# Editing a minibinder against a CENP-V/GFA domain-containing protein

The target was a CENP-V/GFA domain-containing protein from Alphaproteobacteria.

Target sequence: MKGHCHCGAVRWQSDGKVAWSCYCHCADCRRNCAAPVTAFFGLPHESVTWSGDAPRIYRSTDRVERLFCGTCGTQMAYRNADDRVNIHLYTATLEDPSALPPRFHVFHTARLPWLDLQDDLPRFDRTAG

Starting binder sequence: QSFFEIDESLLTPEERAVYQDYKEMAEYMLKLLKEDGEDDPENLENLDEMFYSMFQAAVAQLQ

Here is the predicted structure of the unmutated complex.
């Protein structure tokens, strides 16, 4: 699978197996992506290869790194020191985002009250990684 | 260390509540791996390690 930022300068690819795919309602992801909800999925850290320009890194906490394109600002990935297995990639960076639908919701209690997604997927209060 | 083999009798009530929340998620993701035909040993080990690490981090933040 492959993905890229809005301008195409930062690109990624992986032959890894998708660990999970979900919606995230947490306030940090909403602010980081300037969006009312985000979608991301897990891939093994070692399976992801970056090409083109290297992503820039914003350390939002001592344990969290947020990877983005330095040219266009697209939020690409999230990695947490507490998750030694998976890096999180934003679904919207996929070449074909429709191919990888979310399978559940995380941080659902932090959702914006005017956002009402109509699906039967499980809603969890904690993250999957 | 194994997330699914954690001895719940050794957890405080607060820690056990955290464990049960993660266990519910882990069991759902296991179900998805099986339904998708992706439940090979490597994926199962990765799932267990992920939840173990998340649980330990969450417990460390209890007050």

Every binding outcome here came from evaluating predicted structures, so neither structures nor outcomes were measured.

## Trial 1: Phenylalanine in place of Leu32, aspartate in place of Glu49

Leu32, on the binder's first helix, rested against target Arg103, and Glu49, on its second, lay against target Val85. Predicted binding was weaker, so the starting design remained the parent, the design on which further edits were made. The variant could not be placed reliably on the target, leaving no contacts to show whether the bulkier ring or the shorter acid was responsible.

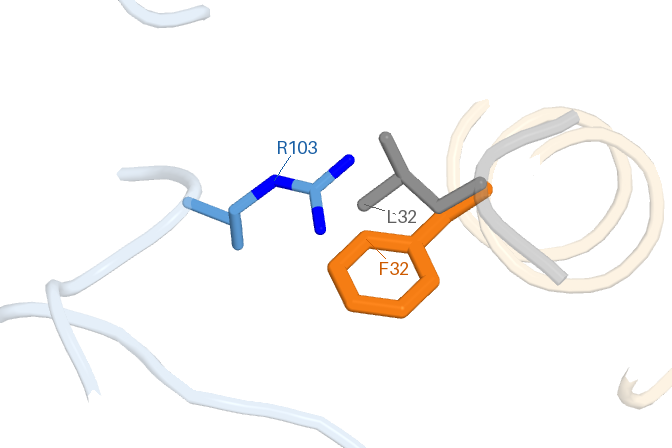
Phenylalanine in place of Leu32 near target Arg103, with the old side chain gray, the new one orange and the target blue. These views use one predicted model apiece and draw its polar contacts as dashes; the text counts only contacts that most of the models share.

## Trial 2: Isoleucine in place of Val18

The binder's Val18 leaned on target Arg126 from the first helix. With isoleucine there, predicted binding was essentially unchanged, and the parent was kept. Isoleucine met the same arginine, so its extra carbon apparently found little to do.

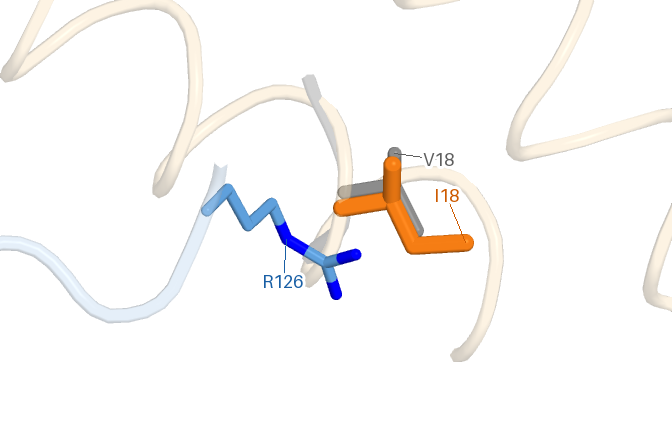
Isoleucine in place of Val18, beside target Arg126.

## Trial 3: Glutamate in place of Asp21, phenylalanine in place of Asn46

Binder Asp21, in the first helix, lay along target Arg126 and formed a salt bridge with it, while second-helix Asn46 touched target Val85. The pair gave weaker predicted binding and was dropped. No dependable binding arrangement emerged, so contacts could not explain the loss or assign it to either edit.

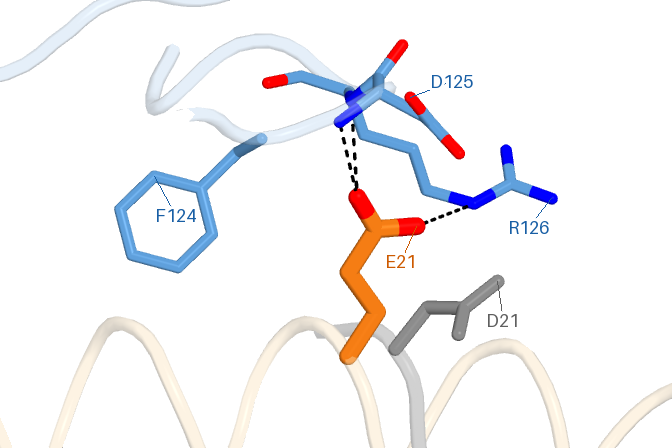
Glutamate in place of Asp21, with target Phe124, Asp125 and Arg126.

## Trial 4: Glutamate in place of both Asp21 and Gln56

The binder's Asp21 was paired with target Arg126, whereas its second-helix Gln56 had no consistent partner. Predicted binding became stronger, and this variant became the parent.

Glu21 preserved the salt bridge, and Glu56 added one to target Arg84. Nearby, binder Ser53 gained contact with that arginine and a hydrogen bond to the backbone of target Asp82. Binder Met50 reached target Val85, although binder Met54 left target Thr127. The added charge pair may have anchored the second helix, but neither edit was tested alone. Glu21 was at least tolerated here, casting suspicion on Phe46 in the previous trial.

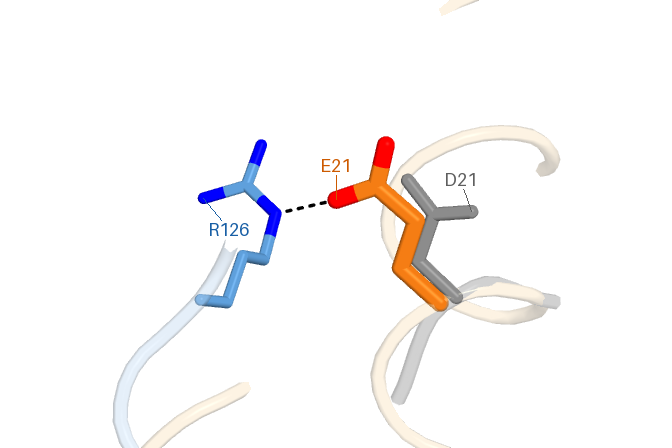
Glutamate in place of Asp21, next to target Arg126.

## Trial 5: Methionine in place of Asn43, arginine in place of Asn46

Early in the binder's second helix, Asn43 only grazed target Lys17, and Asn46 sat against target Val85. Together the edits produced stronger predicted binding, and both were carried forward.

Met43 settled against the lysine and Arg46 retained the valine contact, while binder Ser53 slipped off target Arg84. Longer, flexible side chains plausibly covered the nonpolar parts of this surface better than asparagine, though their separate contributions were unknown.

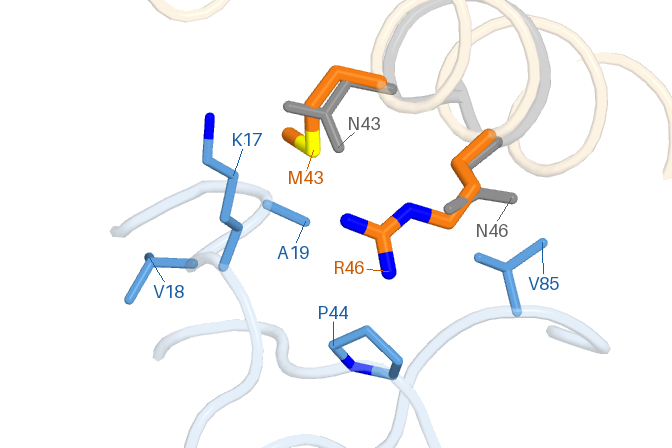
Arginine in place of Asn46 and methionine in place of Asn43, with target Lys17, Pro44 and Val85.

## Trial 6: Arginine in place of Glu24

Glu24, on the binder's first helix, rested on target Phe124. Reversing its charge left predicted binding about level, and the parent stayed. Arg24 still touched the ring and added a hydrogen bond to the backbone of target Arg123. Both side chains offer a hydrocarbon stem, which may have mattered more than the charge at the tip.

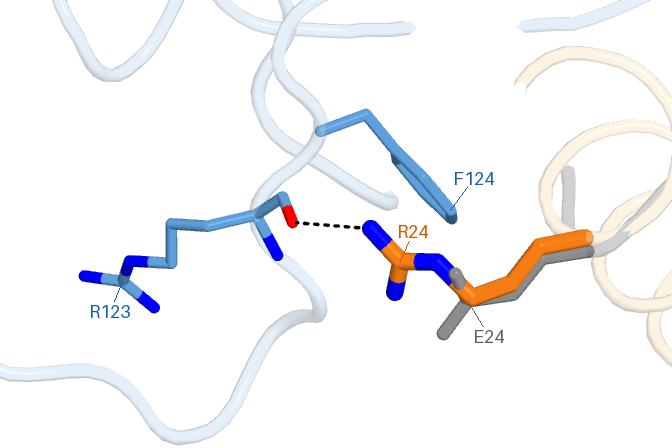
Arginine in place of Glu24, near target Arg123 and Phe124.

## Trial 7: Methionine in place of Glu21, histidine in place of Ala57

Binder Glu21 held a salt bridge to target Arg126, and Ala57, late in the second helix, touched target Asp82. Binding was predicted to be much weaker, and neither edit was kept.

Met21 stayed against the arginine without pairing with its charge, while His57 hydrogen-bonded to the aspartate. Binder Met43 gained target Ala19, but the binder's Val18, Met25 and Met50 lost packing contacts. The missing salt bridge was one likely cost, and a ring replacing a small alanine may have been another.

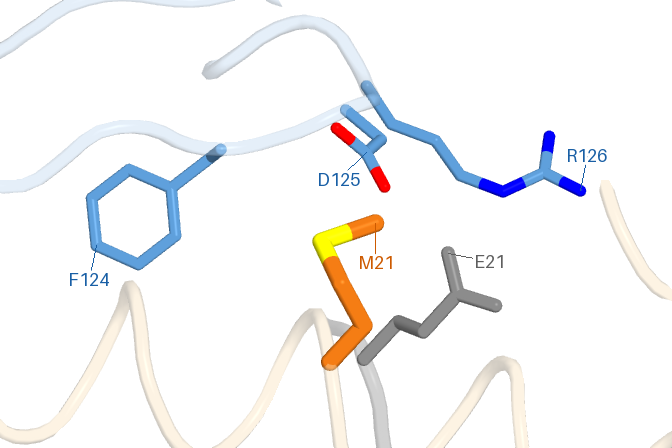
Methionine in place of Glu21, with target Phe124, Asp125 and Arg126.

## Trial 8: Methionine in place of Glu49, threonine in place of Ser53

In the parent, Glu49 touched target Val85, and Ser53 hydrogen-bonded to the backbone of target Asp82. Weaker predicted binding followed, so the parent was retained.

Met49 spread onto target Asp83, and Thr53 touched target Asp82 and Asp83 but lacked the serine's hydrogen bond. Binder Arg46 gained hydrogen bonds to the target's Lys17 backbone and Asn86, while binder Val18, Met50 and Ala57 lost contacts. Threonine's branch may have disturbed a close fit, although the methionine could also have contributed.

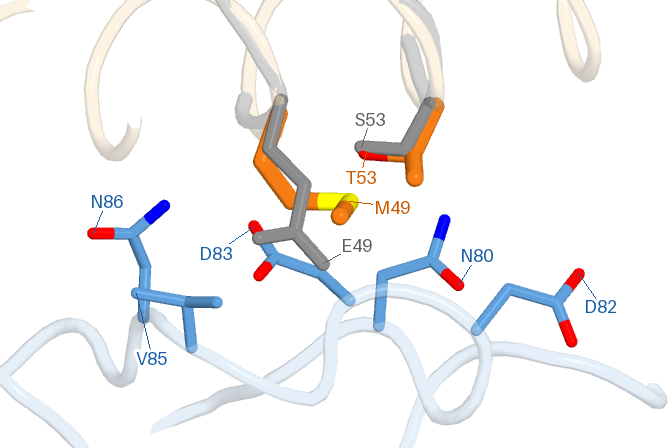
Threonine in place of Ser53 and methionine in place of Glu49 near target Asp82, Asp83 and Val85, with the parent overlaid on the new pose.

## Trial 9: Glutamate in place of Val18, tryptophan in place of Arg46

The binder's Val18 and Arg46 lay against target Arg126 and Val85, respectively. This pair made predicted binding far weaker and was discarded.

Locally, both replacements looked attractive: Glu18 formed a salt bridge with target Arg126, and Trp46 covered target Ala19, Trp20, Val85 and Asn86. However, binder Glu21 lost its own bridge to that arginine, and binder Glu49 and Met50 came off the valine. The new interactions seem to have displaced existing ones.

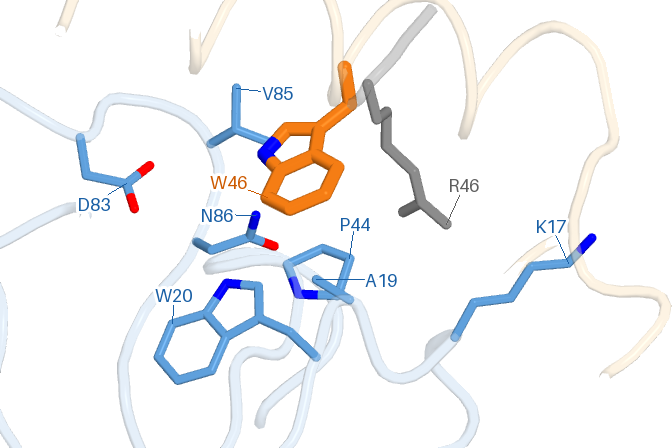
Tryptophan in place of Arg46, among target Ala19, Trp20, Val85 and Asn86.

## Trial 10: Phenylalanine in place of Tyr22, alanine in place of Ser53

Each edit removed a hydroxyl from the binder. First-helix Tyr22 had rested on target Arg126, and Ser53 had bonded to the backbone of target Asp82. The prediction was for weaker binding, leaving the parent unchanged.

Phe22 maintained the arginine contact, but Ala53 hardly reached the aspartate. As in trial 8, binder Arg46 gained hydrogen bonds and binder Met50 left target Val85. Both serine replacements thus pointed to a useful hydrogen bond, though neither was isolated.

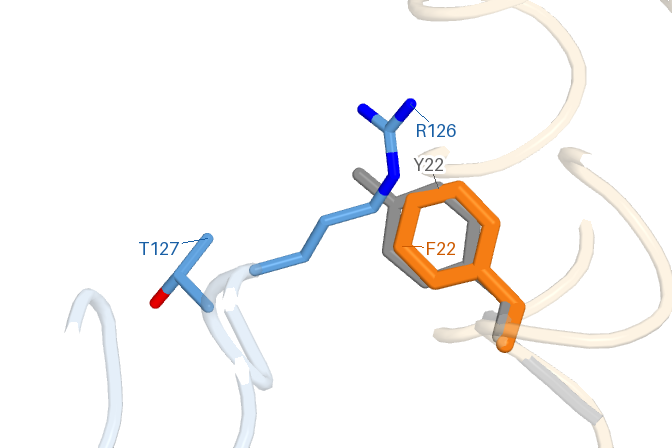
Phenylalanine in place of Tyr22, beside target Arg126 and Thr127.

## Trial 11: Arginine in place of Met25

From the middle of the binder's first helix, Met25 nestled among target Phe124, Arg126, Thr127 and Ala128. This edit alone left predicted binding much weaker and was rejected. The variant had no reliable placement to inspect. Most likely, a charged group was poorly tolerated in a spot suited to nonpolar packing, especially beside the target's own arginine.

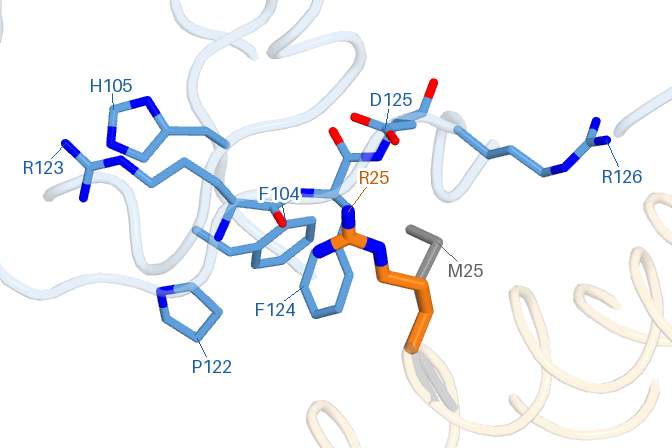
Arginine in place of Met25, overlaid on the parent's pose near target Phe104, Phe124 and Arg126.

## Trial 12: Valine in place of Tyr22, tyrosine in place of Met54

Binder Tyr22 contacted target Arg126, while second-helix Met54 lay over target Ala128 and Gly129. Predicted binding came out weaker, and the edits were set aside.

Val22 had no lasting contact, probably because it was too short. Tyr54 still touched the alanine and hydrogen-bonded to target Asp83, but binder Ser53 lost its bond to the target backbone. Binder Val18 and Met25 also separated from target Arg126, suggesting that uncovering this arginine was part of the cost.

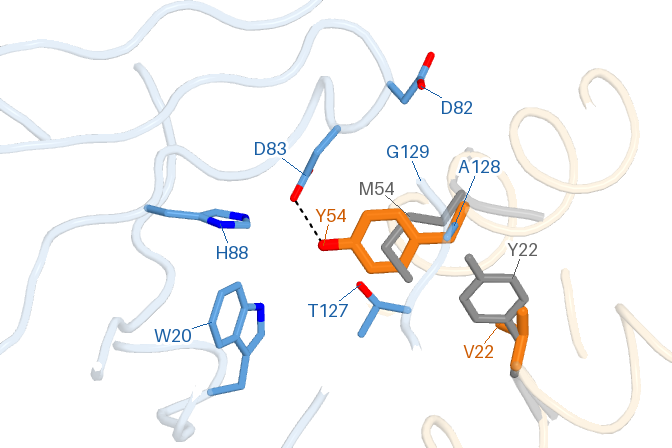
Tyrosine in place of Met54 and valine in place of Tyr22, with target Asp82, Asp83, Ala128 and Gly129.

## Trial 13: Serine in place of Met50

Met50, midway along the binder's second helix, packed against target Trp20 and Val85. With serine, predicted binding was stronger, giving a new parent.

Ser50 kept both contacts and added hydrogen bonds to target Asp83 and Asn86. Binder Arg46 gained a salt bridge with target Glu46, and binder Ser53 returned to target Arg84, now bonding to its backbone. Serine probably suited the polar groups around this site, and its small size may have let neighboring residues approach more closely.

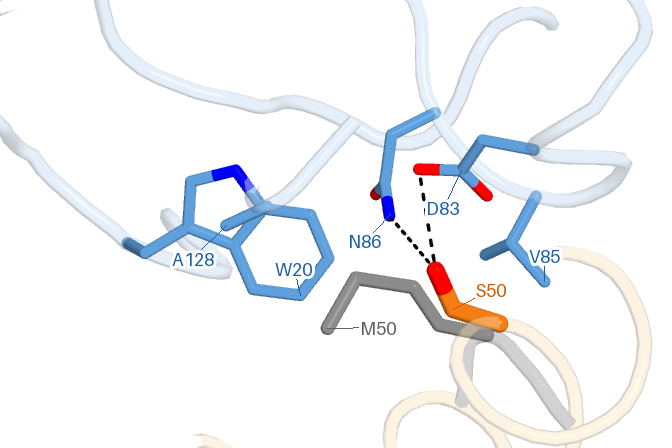
Serine in place of Met50, among target Trp20, Asp83, Val85 and Asn86.

## Trial 14: Methionine in place of Phe51, glutamate in place of Ala58

On the binder's second helix, Phe51 only brushed target Trp20, and Ala58 had no regular partner. The variant showed weaker predicted binding and was not adopted.

Met51 made no persistent contact, and Glu58 scarcely reached target Arg126. Binder Met25 and Met54 gained packing, but binder Val18 lost its contact, as did the hydrogen bonds from the binder's serines to target Asn86 and Arg84. Phe51 may have supported the helices' arrangement, but the direct contacts explained little.

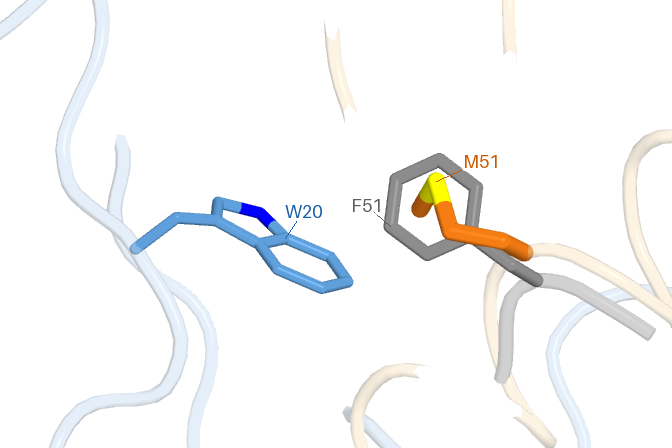
Methionine in place of Phe51, near target Trp20.

## Trial 15: Isoleucine in place of both Arg46 and Met54

Binder Arg46 touched target Pro44 and Val85 and paired with target Glu46. Binder Met54 touched target Asp83 and Ala128 and shared a backbone-to-backbone hydrogen bond with target Asp82. Much weaker predicted binding ruled the pair out.

Ile46 lost steady contact altogether, and Ile54 retained only target Asp83. Binder Glu38, Glu49 and Ser50 also lost interactions, although binder Glu21 gained hydrogen bonds to the target backbone. Shorter, branched side chains presumably lacked the reach of the originals, and isoleucine could not replace arginine's charge.

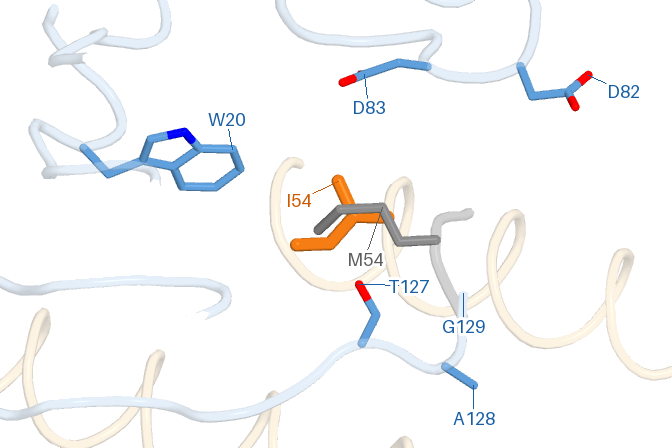
Isoleucine in place of Met54, with target Asp82, Asp83 and Ala128.

## Trial 16: Tyrosine in place of Asp40, phenylalanine in place of Arg46

Asp40, in the loop between the binder's helices, formed a salt bridge with target Lys17, as binder Arg46 did with target Glu46. Predicted binding was weaker with the two rings, and the parent stood.

Tyr40 found no stable partner, while Phe46 lay on target Lys17, Val18, Ala19 and Pro44. Both bridges disappeared, along with those from binder Asp36 and Glu38 to target Arg103 and Lys17. The added packing apparently did not repay the lost charge pairs.

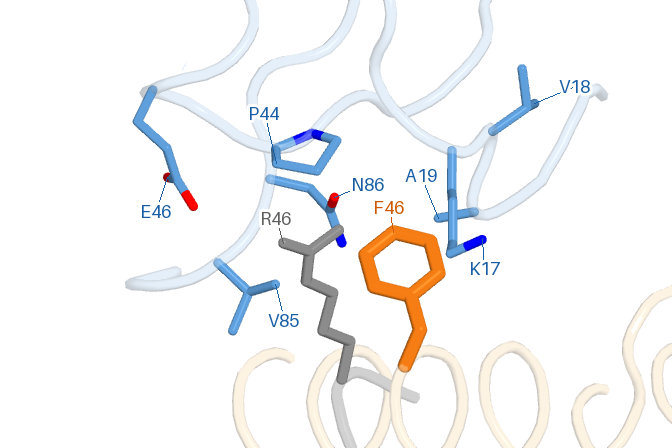
Phenylalanine in place of Arg46, near target Lys17, Val18, Ala19, Pro44 and Glu46.

## Trial 17: Histidine in place of Asp40, aspartate in place of Glu49

The parent's Asp40 paired with target Lys17, and its Glu49 rested on target Val85. These edits led to weaker predicted binding and were not retained. His40 made no sustained contact, Asp49 only skimmed the valine, and binder Val18 left target Arg126. Lost charge in the loop and lost reach on the helix were both plausible causes, consistent with trials 16 and 1.

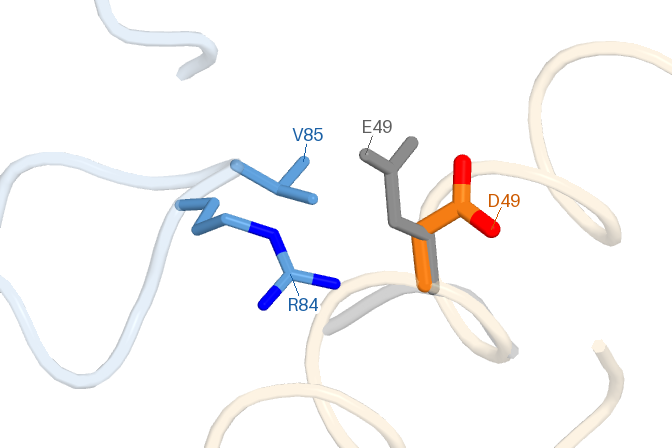
Aspartate in place of Glu49, beside target Arg84 and Val85.

## The final design

The best design came from trial 13, with far stronger predicted binding than the start. It carried glutamate in place of Asp21 and Gln56, methionine in place of Asn43, arginine in place of Asn46, and serine in place of Met50.

Final binder sequence: QSFFEIDESLLTPEERAVYQEYKEMAEYMLKLLKEDGEDDPEMLERLDESFYSMFEAAVAQLQ

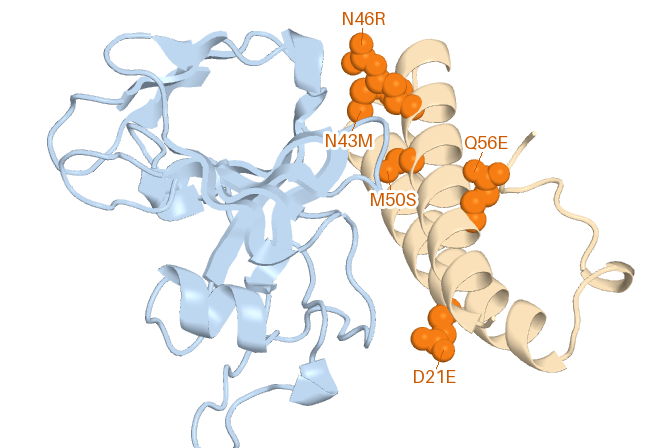
The final complex, with the target pale blue, the binder pale orange and side chains that differ from the start as orange spheres.

## What this target wanted from a binder

On the binder's first helix, the predictions favored nonpolar Met25 against the target's Phe124 to Ala128 stretch, with an acid at position 21 and tyrosine at 22 beside target Arg126. Positions 18 and 24 tolerated isoleucine and arginine, respectively. Binder Tyr28 and Met29 covered the target's aromatic residues around Phe104 but were never edited.

On the second helix, they favored small hydrogen-bonding serines at 50 and 53, facing the target's Asp82 to Asn86 segment, and long, flexible side chains at 43, 49 and 54. Complementary charges surrounded these contacts: binder Asp36 with target Arg103, binder Glu38 and Asp40 with target Lys17, binder Arg46 with target Glu46, and binder Glu56 with target Arg84.

The predictions disfavored arginine at binder position 25, aromatic residues or isoleucine at 46, and edits that bought new contacts at the expense of existing salt bridges or serine hydrogen bonds. The preferences at 25 and 50 rested on single edits, while those drawn from paired edits were less certain.